# Designing a nanobody against a LIM domain

The target is a LIM zinc-binding domain-containing protein from Digenea, and the sequence may cover just one domain. The site spans a helix near the C-terminus, the tail after it, and neighboring strands and loops.

Target: MPKTEKCVRCGKSVYANERMEAGDKIWHRLCFRCSVCDMSLNLNNYAQSDQILYCKKHYQENVLAKNTQTPI

Starting nanobody: QVQLVESGGGLVQAGGSLRLSCAASGYISSSTIFGWFRQAPGKEREGVAAMNYDGDVTLYADSVKGRFTISRDKGKNTVYLQMDSLKPEDTATYYCAARKYIGGEFGKYQWGQGTQVTVSS

Folding the sequences together gives this model.
């Protein structure tokens, strides 16, 4: 049986005409969206941490800003 | 686990430049976030700069914005802090730091031992 790739976001099969590959992971084009503001992303404007996608603004605000304020 | 070793600190005149290096070893993945922190005597440790694994998203403290640049060389597993237009108030011990951000949660910081930067007037 041919195997299909699964979308990281929704877990459903991804076929060639809807396929996005980024960060060594497979996504539906429609699932390739910022986890905070839900804007559509592309390979030029995304940032990723593990299985969570962000636009660069929300990556900066929700990930990097919290990182730099934490220690001690 | 990641081990971090800073180098490149020293004594420099005000207005000068210095480049800090942080050699990283151990397990590094695309979920890793890198940062530089500093601590002057009698003060709390403060974040100076941070970046994602790919280096295409960065953040700087207002006090260093436009003067400091964080970057990395993935091939050498080395993180850099380029410090330009140095001021006496930049005098501190500088620490390299790393942690994972996975599933919306931050892991524990891994810290280097620090490198001293002294800026004289």
């Amino acid at each position: 049986m041919p195997k299909t790739e699964k979308c990281v976001r929704c877990g459903k099969s991804v076929y060639a005409n809807e396929r996005m590959e980024a960060g060594d992971k497979i996504w539906h084009r429609l699932c390739f969206r910022c986890s905070v503001c839900d804007m559509s992303l592309n390979l030029n404007n995304y940032a990723q941490s593990d299985q969570i996608l962000y636009c660069k603004k929300h990556y900066q605000e929700n990930v990097l800003a919290k990182n730099t304020q934490t220690p001690i | 686990q990641v081990q971090l070793v800073e180098s490149g600190g020293g004594l420099v005149q005000a207005g000068g430049s210095l480049r800090l290096s942080c050699a990283a070893s151990g397990y590094i993945s695309s979920s890793t976030i890198f940062g530089w922190f500093r601590q002057a005597p009698g003060k709390e440790r403060e974040g100076v700069a941070a970046m994602n694994y790919d280096g295409d998203v960065t953040l700087y403290a207002d006090s260093v914005k436009g003067r400091f640049t964080i970057s990395r060389d993935k091939g050498k597993n080395t993180v850099y802090l380029q410090m330009d237009s140095l001021k006496p108030e930049d005098t501190a011990t500088y620490y390299c730091a790393a942690r994972k951000y996975i599933g919306g949660e931050f892991g524990k910081y891994q810290w280097g031992q620090g490198t001293q930067v002294t800026v004289s007037s």

Numbering is sequential along each chain, with no antibody scheme. Every structure and binding outcome here is computed, not measured.

At the start, the binder's CDR2 lies against the target helix at K56, Y59, Q60 and L64. CDR3 reaches from target S49 to N67, and CDR1 also touches the site. Each candidate makes one or more swaps in the reference, the best design so far.

## 1. R99D

Owing to R99D, the complex is predicted to weaken. The binder's R99, in CDR3, hydrogen-bonds to target N67 and rests against it. The variant has no reliable pose, but the shorter, negatively charged aspartate may be unable to keep that link. The reference stands.

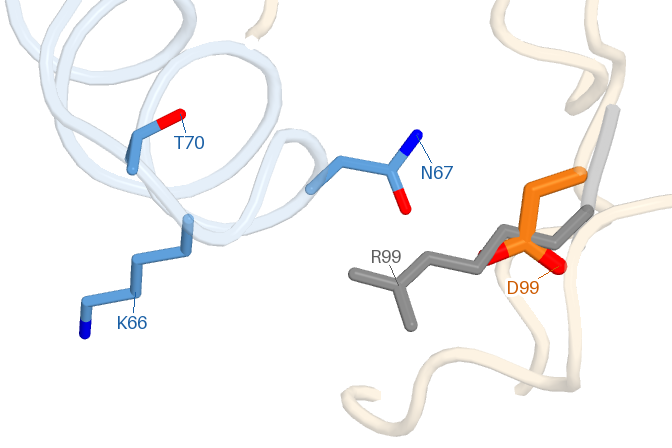
R99D near target K66, N67 and T70, with the old side chain gray, the new one orange and target residues blue. Each close-up shows one of several predicted models, with close polar atoms joined by dashes; a bond that most other predictions lack is treated as absent in the text.

## 2. N52D and G104Q

The short version for N52D with G104Q: likely worse binding. Binder N52 in CDR2 lies against target Y59, while G104 in CDR3 only grazes target I52. No dependable pose emerges. A charge beside the aromatic ring or a stiffer CDR3 could be responsible, and neither swap is kept.

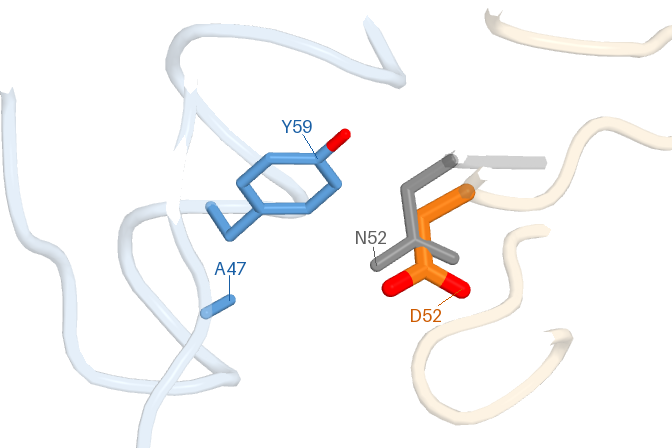
N52D beside target A47 and Y59.

## 3. R99H and Y101L

Should R99H and Y101L be adopted, the target is expected to be held more weakly. Besides R99's link to target N67, this alters binder Y101, which contacts target S49, Y54 and V63. Leucine lacks both the ring and the hydroxyl, but with the pose uncertain, the cause is unresolved. Both are dropped.

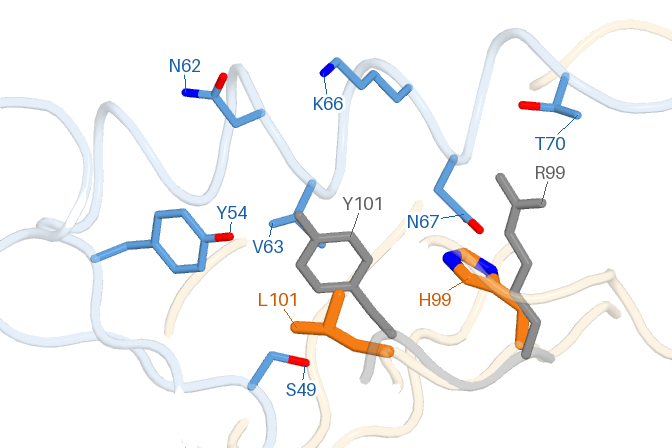
Y101L and R99H laid onto the reference pose, near target S49, Y54, V63 and N67.

## 4. F106Y

The F106Y variant's predicted engagement with the target intensifies. In CDR3, F106 sits against target V63, K66 and N67. Tyrosine stays against K66 and N67 and adds hydrogen bonds to the backbone of V63 and N67, so its hydroxyl plausibly satisfies polar groups at the helix end.

Binder I33 also gains target L64, while binder Y101 loses its packing on target S49 and its hydrogen bond to target Y54. This becomes the reference.

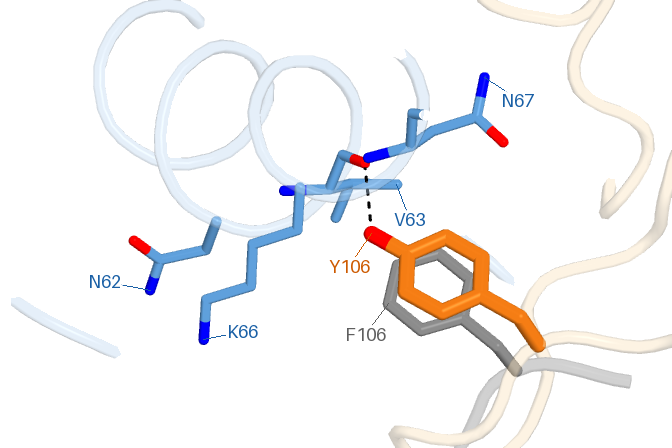
F106Y among target N62, V63, K66 and N67.

## 5. G107T

With G107T, the modelled complex holds about as before. Neither glycine nor threonine makes a lasting target contact from this CDR3 position. Binder F37, Y109 and W111 pick up target P71 without evident benefit, and the reference is unchanged.

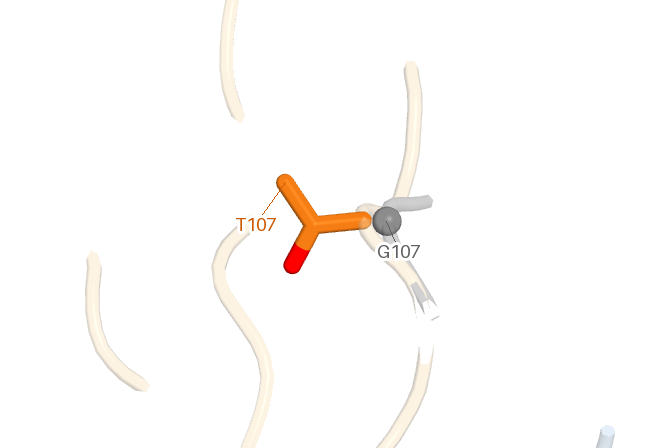
G107T, with no target residue close enough to draw.

## 6. S30H and A50S

The short version for S30H with A50S: likely much worse binding. Binder S30 in CDR1 only brushes target Q48, and A50 in CDR2 only brushes target L64 and N67. The variant cannot be placed with confidence, and such faint contacts do not explain the drop. The pair is set aside.

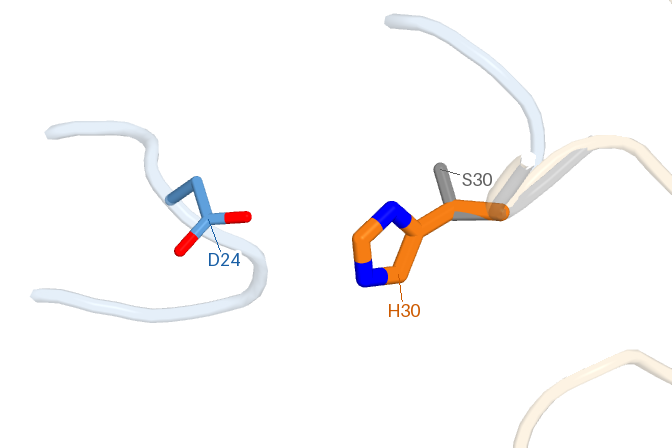
S30H laid onto the reference pose, near target D24.

## 7. S30H and D54N

Should S30H and D54N be adopted, the predicted hold on the target tightens. The larger H30 reaches target G23. In CDR2, D54 has no stable partner, whereas neutral N54 lightly touches target Y46.

Either swap may supply the gain, and both enter the reference. Since S30H also appears in candidate 6, suspicion there shifts toward A50S.

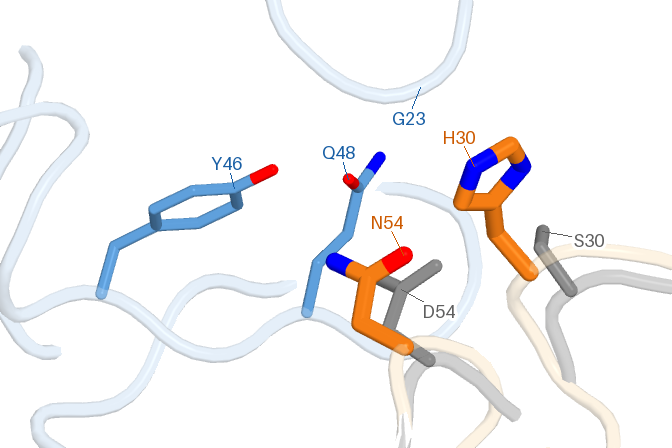
S30H and D54N with target G23, Y46 and Q48.

## 8. A50S and R99Q

With A50S and R99Q, engagement with the target likely fades sharply. Binder A50 is at the fringe of target L64 and N67, and R99 hydrogen-bonds to N67, so both swaps alter the surroundings of that asparagine. With no trustworthy pose, we cannot separate their effects. The reference stays.

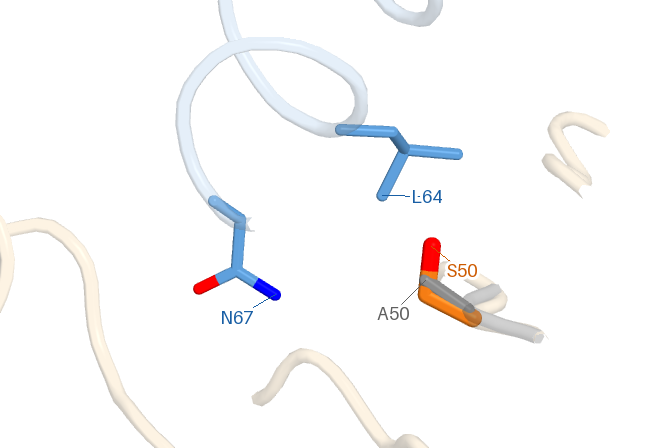
A50S laid onto the reference pose, beside target L64 and N67.

## 9. N52G, V57P and L59E

Owing to N52G, V57P and L59E, the complex is predicted to weaken greatly. All three binder residues face the helix: N52 meets target Y59, V57 meets target K56, Y59, Q60 and L64, and L59 meets target Q60, L64 and A65.

No clear pose results. Glycine removes a side chain, proline constrains the backbone, and glutamate brings charge to a largely nonpolar patch. Any of these could hurt, and none is retained.

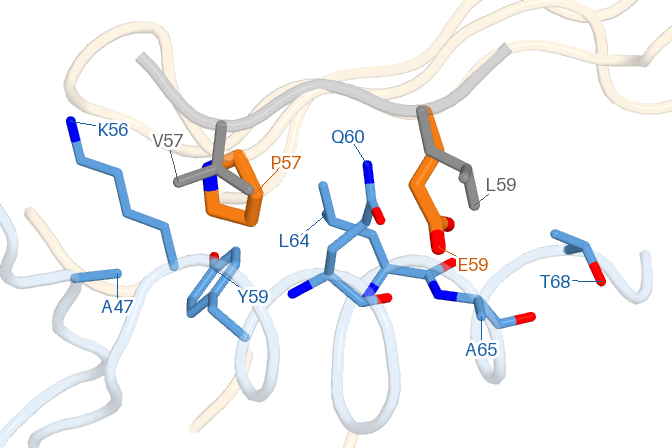
V57P and L59E laid onto the reference pose, near target K56, Y59, Q60, L64 and A65.

## 10. D56F, R99Q and G107T

The short version for D56F, R99Q and G107T: likely better binding. In CDR2, D56 gives up its salt bridge to target K56, and F56 leans on target Y46. Binder Q99 preserves the hydrogen bond to target N67, so a positive charge is not essential there. The backbone of T107 now bonds to target Q69.

Elsewhere, binder H30, S31 and Y106 gain contacts with target Q48, D50 and V63 respectively, while binder I33 loses V63. Aromatic packing may outweigh the salt bridge, but no swap can be credited alone. All three join the reference.

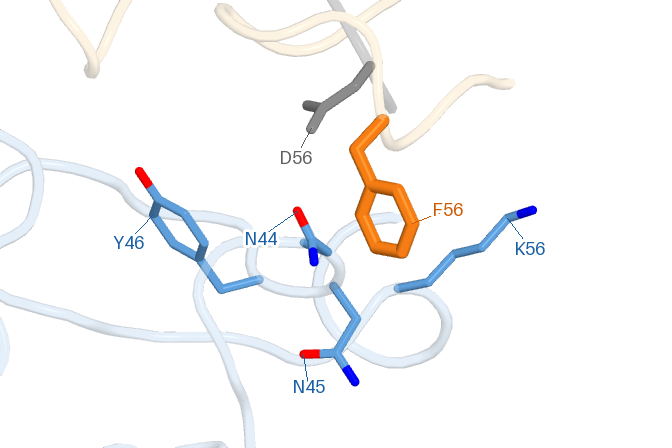
D56F among target N44, N45, Y46 and K56.

## 11. A50S and I102S

Should A50S and I102S be adopted, the target is expected to be held more tightly. In CDR3, I102 scarcely meets target S49 and D50, whereas S102 hydrogen-bonds to D50. Binder S31 and the backbone of G103 also bond to that aspartate, which plausibly prefers small donors to a greasy neighbor. Binder Y101 regains packing on target S49, and H30 loses target Q48.

Binder S50, like alanine, just skims target L64 and I72. Its presence in candidates 6 and 8 suggests that its effect depends on context. Both swaps are carried forward.

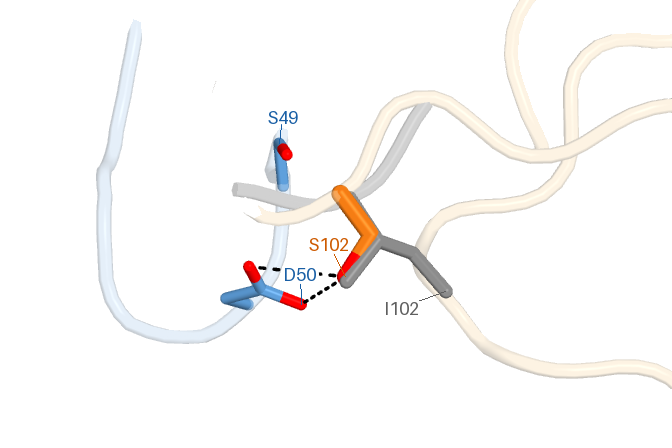
I102S beside target S49 and D50.

## 12. N52S, T58I and Y106F

The N52S, T58I and Y106F variant's engagement with the target likely fades. Binder S52 still meets target Y59, and I58 keeps the backbone hydrogen bond to target Q60. F106 retains its packing but loses hydrogen bonds to target V63 and Q69. Binder F56 also loses target N45, and Y109 its bond to target T70.

Candidate 4 makes the missing hydroxyl the leading suspect, though the other swaps may contribute. The reference remains.

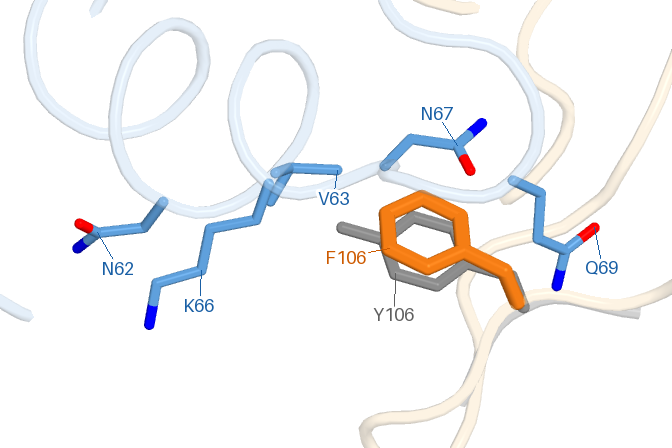
Y106F among target N62, V63, K66, N67 and Q69.

## 13. L59W

Owing to L59W, the modelled complex weakens markedly. Binder L59 nestles among target Q60, L64, A65 and I72, but tryptophan keeps only L64. The neighboring T58 loses its backbone bond to target Q60, and binder Y101 its packing on target S49.

The ring is probably too bulky and shifts CDR2. New framework contacts with target P71 do not compensate, so leucine stays.

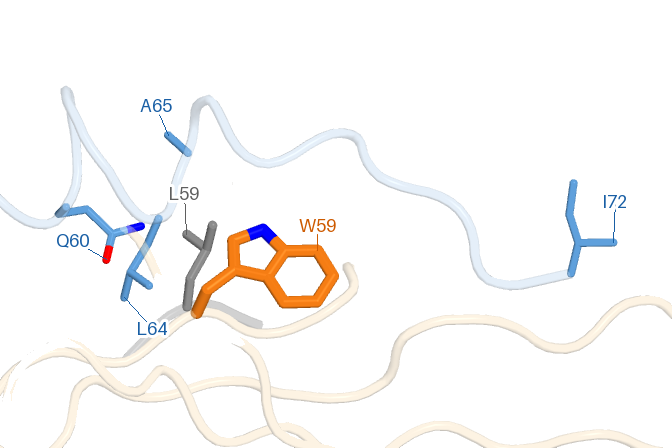
L59W against target Q60, L64, A65 and I72.

## 14. H30D, I33Y and Y101P

The short version for H30D, I33Y and Y101P: likely far worse binding. In the reference, H30 hydrogen-bonds to target D24, I33 touches target L64, and Y101 bonds through its backbone to target S49.

The pose is unresolved. Aspartate could repel D24, tyrosine could crowd L64, and proline removes both an aromatic ring and a backbone NH. All three are discarded.

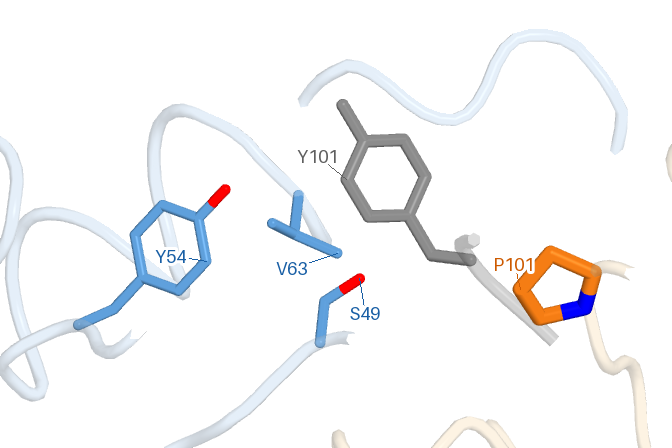
Y101P laid onto the reference pose, near target S49, Y54 and V63.

## 15. F56S, V57M and Y106W

Should F56S, V57M and Y106W be adopted, the predicted hold becomes much weaker. Binder F56 covers target N45 and K56, V57 fits against the helix, and Y106 bonds to the backbone of target V63. No convincing pose is found. Serine offers less surface, methionine may overfill its space, and tryptophan lacks the hydroxyl. The reference is kept.

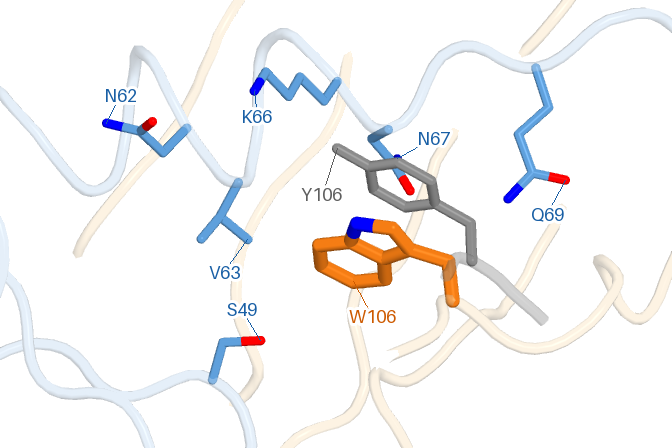
Y106W near target V63, K66, N67 and Q69.

## 16. S50L

The S50L variant's engagement with the target likely remains steady. Leucine makes fuller contact with target L64 and I72, which serine hardly reaches, yet extra contact brings no clear gain. Serine stays.

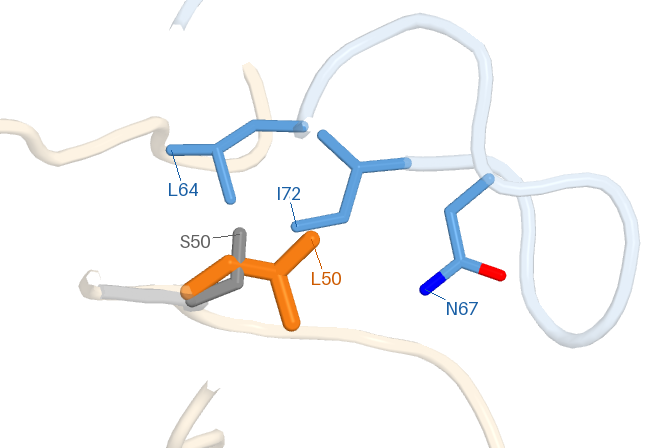
S50L beside target L64, N67 and I72.

## What this target wants

The best design is candidate 11, carrying S30H, A50S, D54N, D56F, R99Q, I102S, F106Y and G107T. It is predicted to bind far better than the start, with moderate confidence in the modelled interface.

Final nanobody: QVQLVESGGGLVQAGGSLRLSCAASGYISHSTIFGWFRQAPGKEREGVASMNYNGFVTLYADSVKGRFTISRDKGKNTVYLQMDSLKPEDTATYYCAAQKYSGGEYTKYQWGQGTQVTVSS

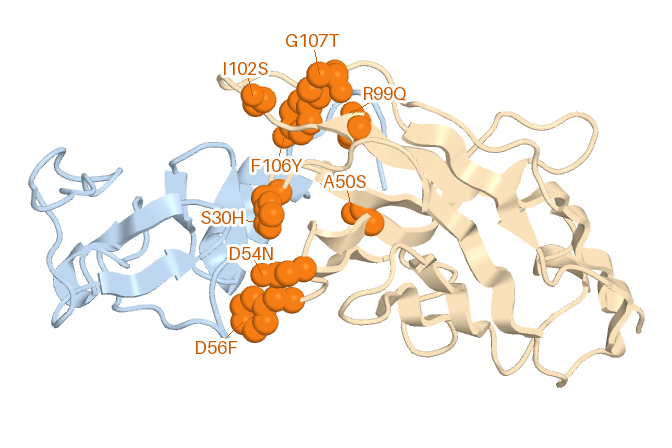
The final complex, with the target pale blue, the binder pale orange and side chains that differ from the start as orange spheres.

Along the target helix, the predictions favor compact nonpolar side chains at binder V57 and L59, with the T58 backbone bonded to target Q60. At the helix end they favor tyrosine at binder 106, which combines packing with backbone hydrogen bonding, and a residue at binder 99 that can bond to target N67, such as glutamine or arginine. Binder Y109 also holds target N67 and T70.

The favored design surrounds target D50 with small donors at binder 31 and 102, and keeps binder Y101 against target S49 and V63. Binder H30 meets target D24, N54 meets the backbone of target Y46, and F56 covers target N45 and K56. Support for most of these comes only from combined swaps.

The clearest things to avoid, by these predictions, are tryptophan at binder 59 and aspartate at 99. Proline at binder 57 or 101, glutamate at 59 and replacing Y106 also look unfavorable, though those changes occur only alongside others.